# Swapping side chains in a nanobody against a Neisseria adhesin

Target, an adhesin from Neisseria: MIAACATHIPASGFYADESYAKRSEGYDWVGIDIAQIDREHYRVTVNSRSDTNRPTCSGNFTARVVGRDTLQVDSEQGPFQLVFGKDSLTIDSEEDDRILYYFCRGGASLIGEYHKFR

Starting nanobody, numbered sequentially: QVQLQESGGGLVQAGGSLRLSCAASGNLSSFGVMGWYRQAPGKEREFVAGINYRGYTVYADSVKGRFTISRDNAKNTVYLQMNSLKPEDTAVYYCAVSLSKRGFREGGMDYWGQGTQVTVSS

Predicted structure:
Amino acid sequence: MIAACATHIPASGFYADESYAKRSEGYDWVGIDIAQIDREHYRVTVNSRSDTNRPTCSGNFTARVVGRDTLQVDSEQGPFQLVFGKDSLTIDSEEDDRILYYFCRGGASLIGEYHKFR
Amino acid sequence: QVQLQESGGGLVQAGGSLRLSCAASGNLSSFGVMGWYRQAPGKEREFVAGINYRGYTVYADSVKGRFTISRDNAKNTVYLQMNSLKPEDTAVYYCAVSLSKRGFREGGMDYWGQGTQVTVSS
Repeated sequence: MIAACATHIPASGFYADESYAKRSEGYDWVGIDIAQIDREHYRVTVNSRSDTNRPTCSGNFTARVVGRDTLQVDSEQGPFQLVFGKDSLTIDSEEDDRILYYFCRGGASLIGEYHKFR
Repeated sequence: QVQLQESGGGLVQAGGSLRLSCAASGNLSSFGVMGWYRQAPGKEREFVAGINYRGYTVYADSVKGRFTISRDNAKNTVYLQMNSLKPEDTAVYYCAVSLSKRGFREGGMDYWGQGTQVTVSS
């Protein structure tokens, strides 16, 4: 009986790195917006400071649910995952960090833990 | 506390090579990212090259193909091999490290060296 196969992934949310709280002081930050499209798919949007022409990181992806707490993005550069905790998500790779640096400039990357703000 | 000690800077003619070293007082494997920045007179400090905890390397476009970053965990040292040097590479080069696994954002680096001058003459 699969009466309780709901995911632990919120239907929507905004998660950001540790610098987001200091964004009004000019600190660079990266945020991840998620919004559910349907039972098995999410829109994942990577945002950074919007006050420059060249954001530190950017991206707009469709992700699929691959576990109770996990979304997979099958990007044009290869796959990566978002793993959700209680009030956080983590982006890391097992072996191919190239993908997580591709969507960022200046040596920045998507790697790391993001904390829920909404 | 972590201290970083840079060496290897100096004067070199265009087309020449230098190897910078950055010795860390702590366990290098504890850092999420390690890298080099540089600052030329009258310019803002800019990212040059970095290596992360997994060994992935990243380079500024202006140095790709000419510079190589590496590390030696046994010696707690990060290296920057600089080949085919140009006058525009003239700058003070700073080693920097962070405990965070995030990328090489200048505001996110936890420890900085004092800098070593590299001067490339034509």

Every structure and binding verdict here is computed rather than measured.

## 1. Y53N/R54D/F104T

The predicted binding verdict on Y53N/R54D/F104T is much worse than the starting design, our first reference. In the binder's CDR2, Tyr53 hydrogen-bonds to target Asp92, and Arg54 forms salt bridges with target Asp92 and Asp97. In CDR3, Phe104 lies against target Gly107. The variant cannot be placed reliably. An aspartate facing two carboxylates is a likely problem, but the swaps are not separated.

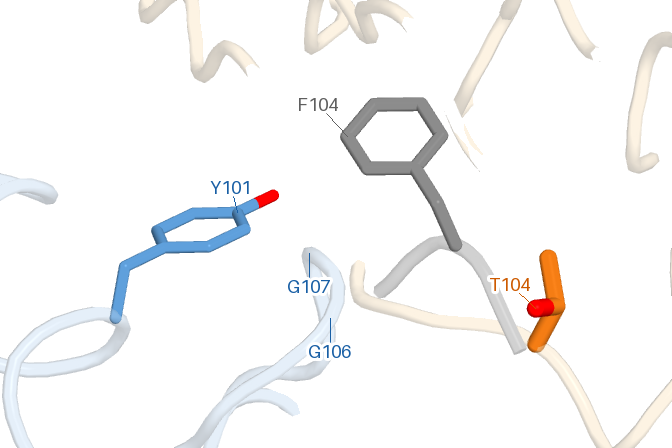
F104T overlaid on the reference pose, with the old side chain gray, the new one orange, and target Tyr101, Gly106 and Gly107 blue. Throughout, dashed lines are the polar contacts of just the one model drawn; the discussion ignores those that don't recur across predictions.

## 2. V33D/R54P/R102N

In mutant V33D/R54P/R102N, modelled binding is sharply diminished. Proline removes the charge of binder Arg54, asparagine cannot replace the salt bridge from CDR3 Arg102 to target Glu18, and V33D puts a CDR1 charge near target Tyr101. No dependable complex emerges, and any of these could contribute.

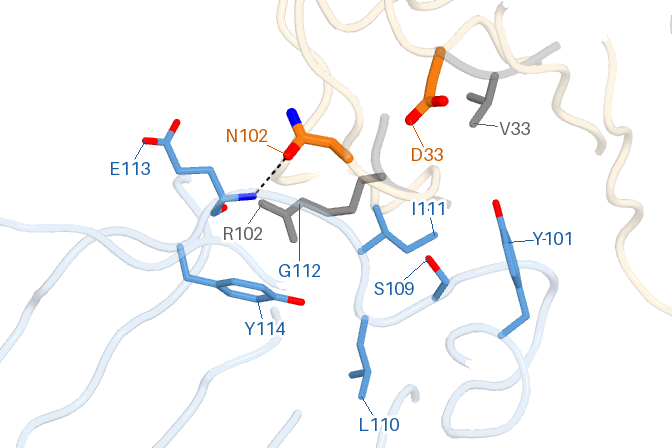
R102N and V33D, with target Tyr101 and Ser109 through Tyr114.

## 3. Y56I

The Y56I variant, set against the reference, is predicted to be a far weaker binder. Tyr56 in CDR2 rests against target Asp97, Arg98 and Tyr101, all helical residues. Isoleucine leaves the docking uncertain, which suggests that a short, branched side chain cannot cover this patch as the broad ring does.

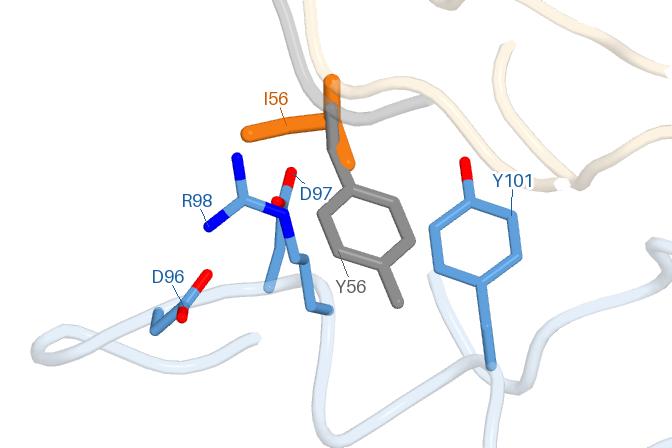
Y56I beside target Asp97, Arg98 and Tyr101.

## 4. R105N

Per the model, binding moves downward after R105N. Arg105 in CDR3 pairs with target Asp17 and contacts target Ala108, whereas the shorter, neutral asparagine only grazes target Gly107 and Ala108. Binder Arg102 picks up a salt bridge to target Asp17, apparently without making up the loss.

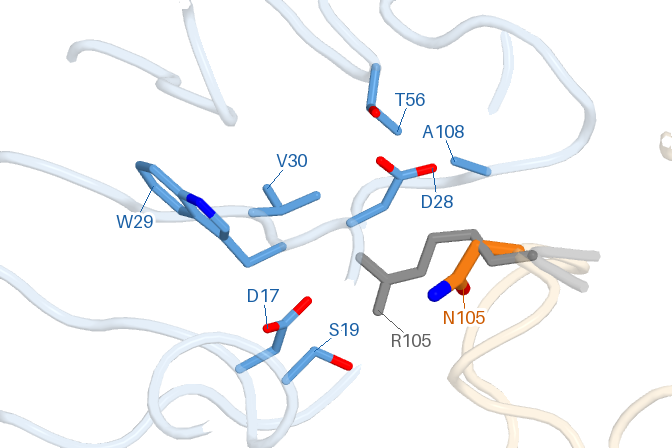
R105N, with target Asp17, Asp28, Val30 and Ala108.

## 5. R54F/Y56L/K101Q

For R54F/Y56L/K101Q, the computed verdict is greatly worsened binding. The binder gives up both the Arg54 charge and the Tyr56 ring, and finds no trustworthy orientation. Lys101 in CDR3 only brushes target Asp92, Ser109 and Ile111 in the reference, so the CDR2 swaps are the likelier causes.

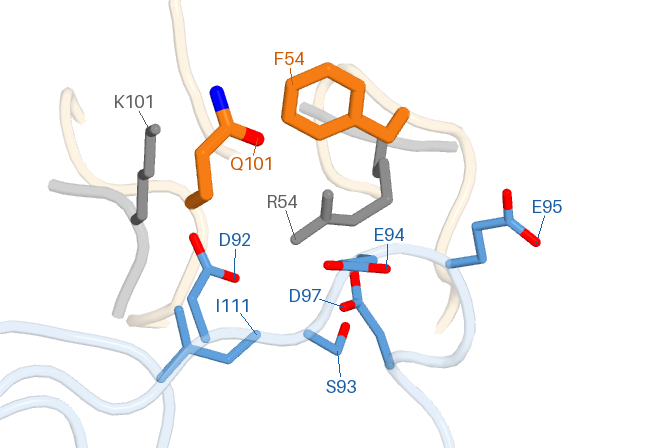
R54F and K101Q overlaid on the reference pose, with target Asp92, Asp97 and Ile111.

## 6. V58M

Mutant V58M has diminished predicted binding. At this CDR2 position, methionine touches target Tyr101 and Gly107 just as valine does. Elsewhere, binder Tyr53 loses its hydrogen bond to target Asp92, while binder Arg102 gains bonds to target Asp17 and Ser109. These mixed changes do not clearly explain the drop.

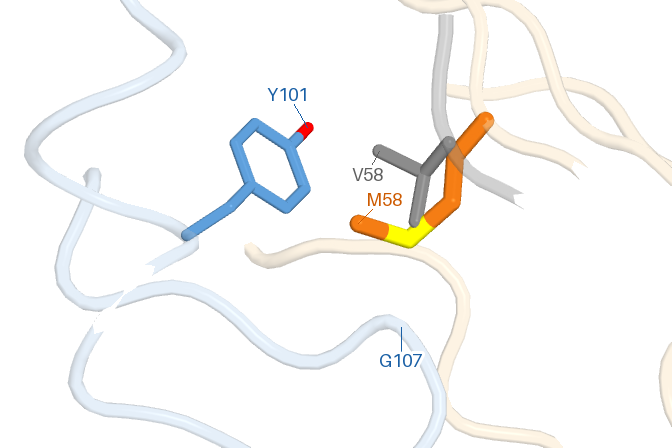
V58M beside target Tyr101 and Gly107.

## 7. R102Y

Set against the reference, R102Y is expected to be a stronger binder. The arginine's salt bridge to target Glu18 and hydrogen bond to target Tyr114 disappear. The tyrosine keeps contact with target Asp17, lies along target Ile111, Gly112 and Glu113, and hydrogen-bonds through its backbone to target Ser109. Binder Arg105 also trades contact with target Ala108 for a bond to the target Ser109 backbone. Closer packing and main-chain pairing seem to outweigh the lost ion pair. R102Y is carried forward as the new reference.

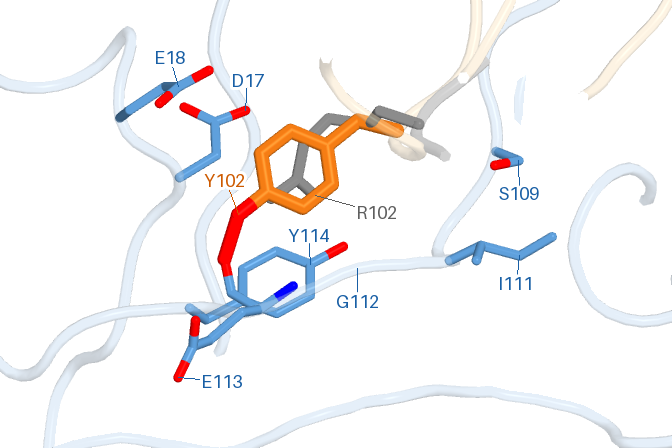
R102Y, with target Asp17, Glu18, Ser109 and Ile111 through Tyr114.

## 8. N52T/Y56F/S100R

After N52T/Y56F/S100R, modelled binding moves far below the new reference. Asn52 in CDR2 hydrogen-bonds to target Asp97 and Tyr101, and threonine may lack the reach to do so. Y56F keeps the ring but drops its hydroxyl, while S100R enlarges a CDR3 residue that only skims target Glu18. With no reliable placement, the blame cannot be divided.

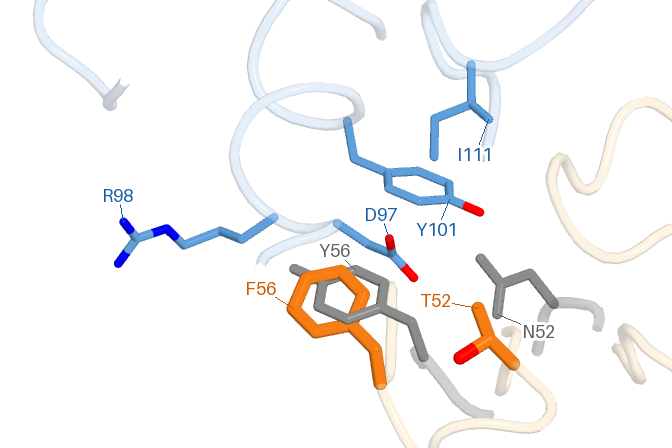
Y56F and N52T near target Asp97, Arg98 and Tyr101.

## 9. N52L/R54Y/G103L

The predicted verdict on N52L/R54Y/G103L is much poorer binding. The binder loses the amide and the positive charge that engage target Asp97. It also gains bulk at CDR3 Gly103, close to target Tyr101 and the Gly107 to Ser109 loop. Each could help explain why no convincing complex forms.

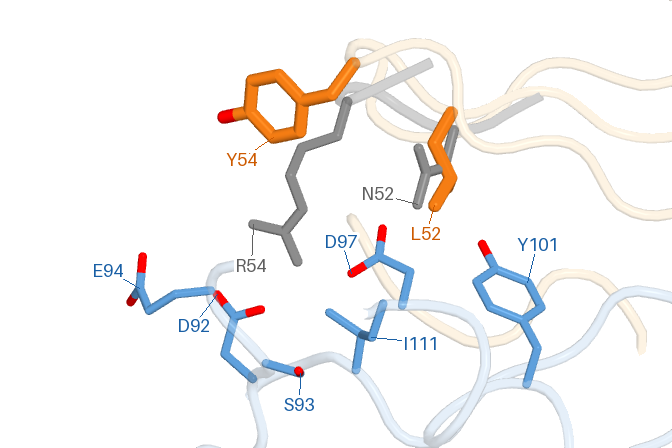
R54Y and N52L overlaid on the reference pose, with target Asp92, Asp97 and Tyr101.

## 10. N52T

With N52T alone, computed binding is severely diminished. The docking becomes uncertain, so this swap is enough to cause the kind of loss seen in variant 8. Threonine is polar too, but its hydroxyl probably cannot bridge target Asp97 and Tyr101 as the amide of binder Asn52 does.

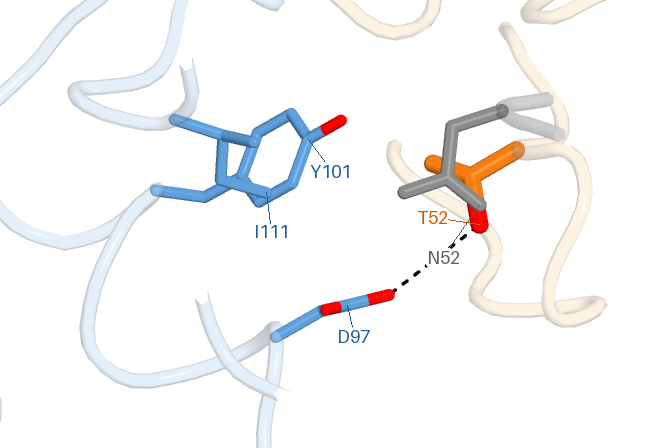
N52T, with target Asp97, Tyr101 and Ile111.

## 11. G103S

The G103S variant is modelled as a much weaker binder than the reference. Binder Gly103 makes only glancing contact with target Tyr101 and Gly107 to Ser109, yet serine leaves no dependable pose. There may be no room for a side chain, or CDR3 may need backbone angles that glycine adopts most easily.

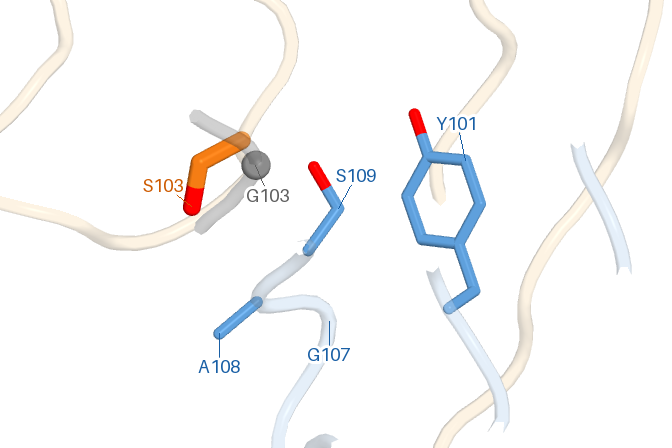
G103S beside target Tyr101, Gly107, Ala108 and Ser109.

## 12. Y56S/G103I/G107D

Per the model, binding falls steeply after Y56S/G103I/G107D. Binder Ser56 hydrogen-bonds to target Asp97 but lacks the ring's packing, and binder Ile103 merely brushes target Ser109 and Ile111. The new Asp107 in CDR3 contacts target Tyr27 and bonds to the target Asp28 backbone. However, the nanobody shifts, and its Tyr102 loses packing with target Asp17 and bonds to the backbones of target Ser109 and Glu113. The new contacts apparently cannot repay those losses.

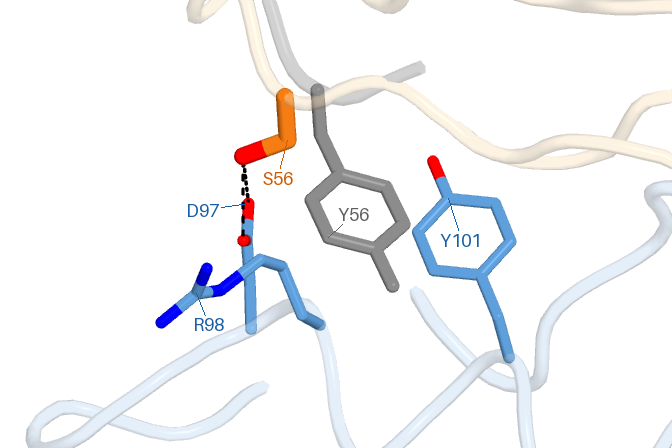
Y56S, with target Asp97, Arg98 and Tyr101.

## 13. N52K/Y102S/G108Y

For N52K/Y102S/G108Y, the modelled verdict is far worse binding. The swaps replace the binder's sensitive Asn52, remove its Tyr102 ring, and add a bulky CDR3 residue near target Ser19 and Tyr27. No clear docking results. Variant 10 makes position 52 a suspect, although nothing here isolates it.

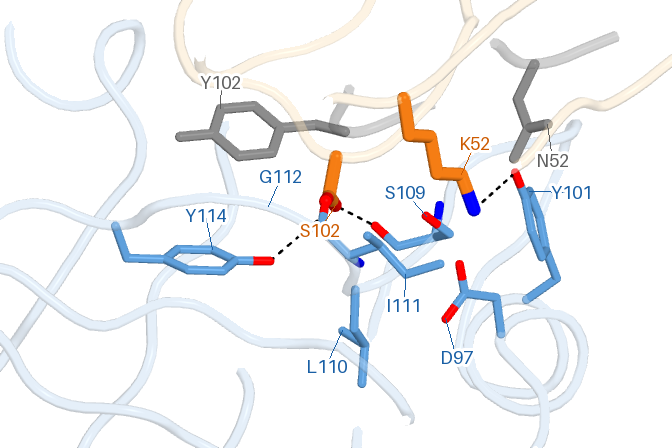
Y102S and N52K, with target Asp97, Tyr101, Ser109 and Ile111.

## 14. F104T/R105F/E106R

Mutant F104T/R105F/E106R shows diminished predicted binding. As the pose shifts, CDR3 roles slide along by one residue. Binder Phe105 takes over packing against target Gly107, and binder Arg106 takes over the salt bridge to target Asp17, leaving binder Thr104 hardly engaged. Binder Tyr102 loses the same contacts as in variant 12, which suggests that the loop's register matters as well as its chemistry.

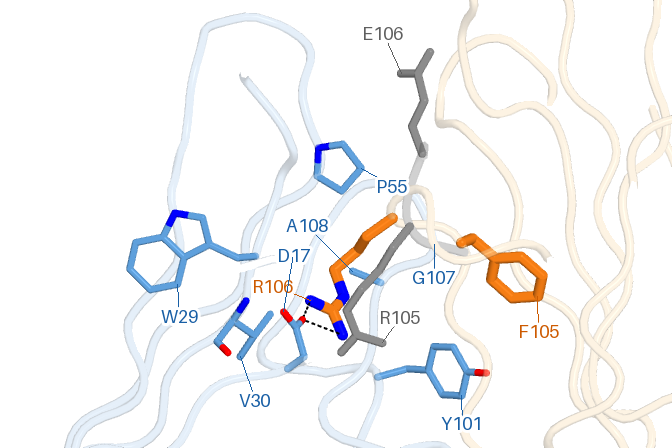
R105F and E106R, with the old binder overlaid on the new pose near target Asp17, Val30, Gly107 and Ala108.

## 15. R54E

Compared with the reference, R54E is predicted to be a far weaker binder. Glutamate puts a negative charge where binder Arg54 pairs with target Asp92 and Asp97, and the variant has no credible placement. Lost salt bridges, probably compounded by repulsion, are the natural explanation.

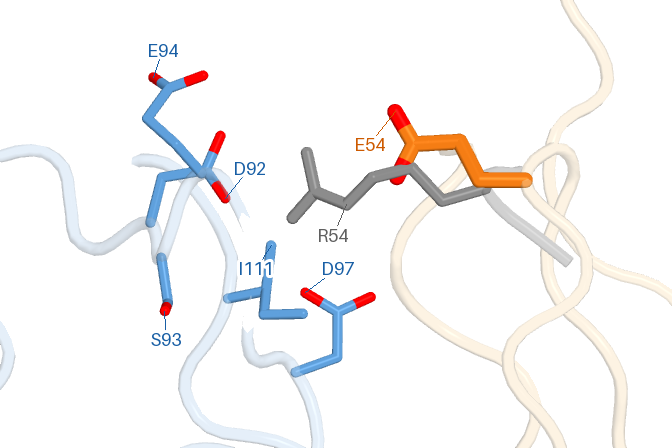
R54E overlaid on the reference pose, with target Asp92, Ser93, Glu94 and Asp97.

## 16. V58I/S100R/Y102G

Computed binding moves upward after V58I/S100R/Y102G. Binder Ile58 keeps contact with target Tyr101 but not Gly107, and binder Arg100 only skims target Glu18 and Ser19. Binder Gly102 gives up the ring's packing but pairs its backbone with those of both target Ser109 and Ile111.

Framework Tyr37 and CDR3 Glu106 gain hydrogen bonds to the backbones of target Gly106 and Asp28, respectively. Meanwhile binder Phe104 releases target Gly107, and binder Arg105 loses its bond to target Ser109. A better main-chain fit may explain the gain, but no single swap can take credit. All three are carried into the new reference.

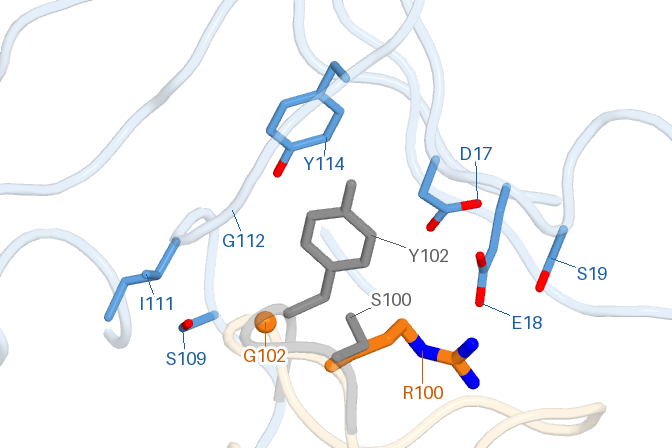
Y102G and S100R, with target Glu18, Ser19, Ser109 and Ile111.

## 17. Y53V

The predicted verdict on Y53V is greatly worsened binding. In this reference, binder Tyr53 only grazes target Asp92 and Ile111, and valine makes no lasting contact. Yet the nanobody shifts, losing the hydrogen bonds made by its Tyr37 and Gly102. New contacts, including a salt bridge from binder Lys101 to target Asp92, do not compensate. The ring may help position the loops.

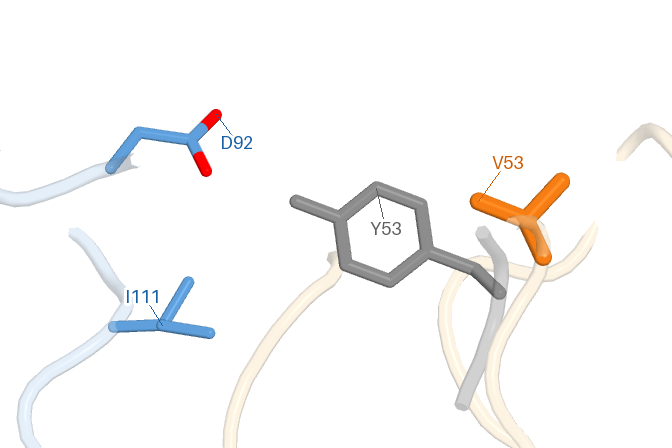
Y53V near target Asp92 and Ile111.

## 18. R54W

In mutant R54W, expected binding is heavily diminished. Tryptophan is large but neutral, so it cannot form the salt bridges to target Asp92 and Asp97, and no reliable complex appears. Together with R54E, this suggests that the site needs positive charge and that bulk is no substitute.

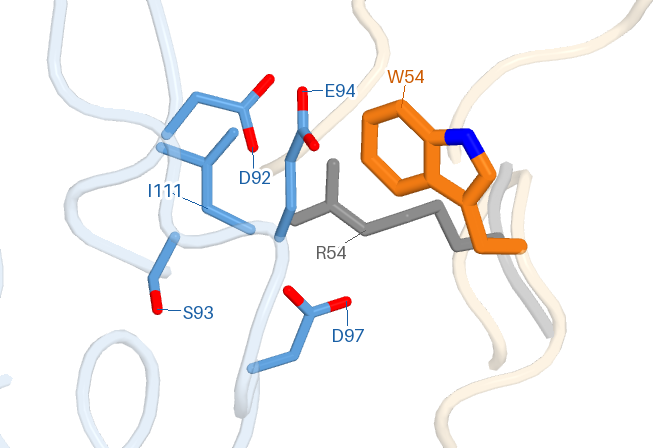
R54W overlaid on the reference pose, with target Asp92, Glu94 and Asp97.

## 19. M109A

Per the model, binding moves downward after M109A. Met109 in CDR3 scarcely reaches target Glu18, and alanine has no consistent contact. Binder Tyr37 and Glu106 lose their hydrogen bonds to the target, although binder Phe104 returns to target Gly107 and binder Gly102 adds a bond to target Ser109. The effect looks indirect, perhaps because methionine supports the shape of CDR3.

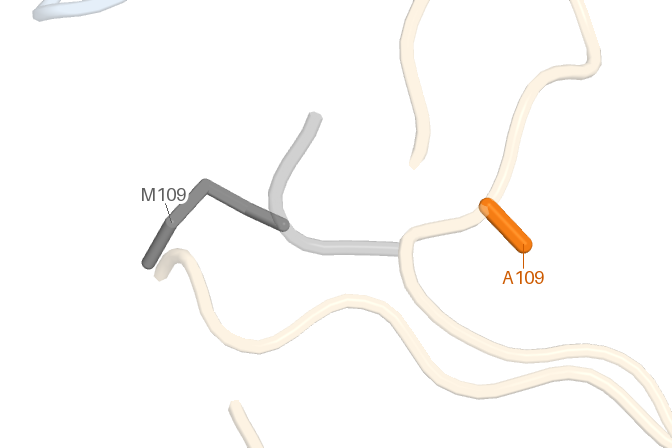
M109A, with the old binder overlaid on the new pose and no target residue close enough to draw.

## The final design and what the target wants

The best design is variant 16, predicted to bind far better than the start, with a confidently modelled interface. Its net swaps are V58I/S100R/R102G, with position 102 passing through tyrosine on the way.

Final sequence: QVQLQESGGGLVQAGGSLRLSCAASGNLSSFGVMGWYRQAPGKEREFVAGINYRGYTIYADSVKGRFTISRDNAKNTVYLQMNSLKPEDTAVYYCAVSLRKGGFREGGMDYWGQGTQVTVSS

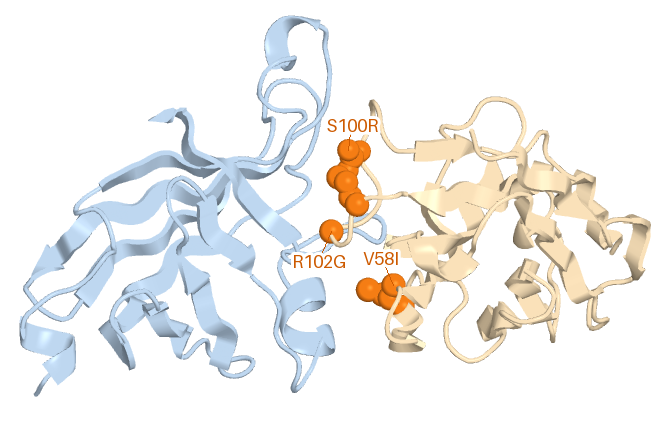
The final complex, with the target pale blue, the binder pale orange, and side chains that differ from the start as orange spheres.

The predictions favor a CDR2 matched to the target's acidic patch and helix. That means Arg54 for target Asp92 and Asp97, the Asn52 amide for target Asp97 and Tyr101, and the Tyr56 ring across target Asp97, Arg98 and Tyr101. Binder position 58 appears to suit valine or isoleucine better than methionine. Framework Tyr37 and Phe47 supply a hydrogen bond and aromatic packing at the target's Gly106 and Gly107 loop.

In CDR3, they favor Arg105 pairing with target Asp17 and lying along target Asp28 to Val30, with Lys101 against target Ile111. Backbone bonds run from binder Gly102 to target Ser109 and Ile111, and from binder Glu106 to target Asp28. Both tyrosine and glycine at position 102 appear in improved designs, so backbone placement may matter more there than side-chain size.

The predictions argue against removing the binder's positive charge at 54 or 105, replacing Asn52, losing the ring at 56, or adding a side chain at Gly103. They also favor keeping binder Tyr53 and Met109, which hardly touch the target but cost predicted binding when made smaller.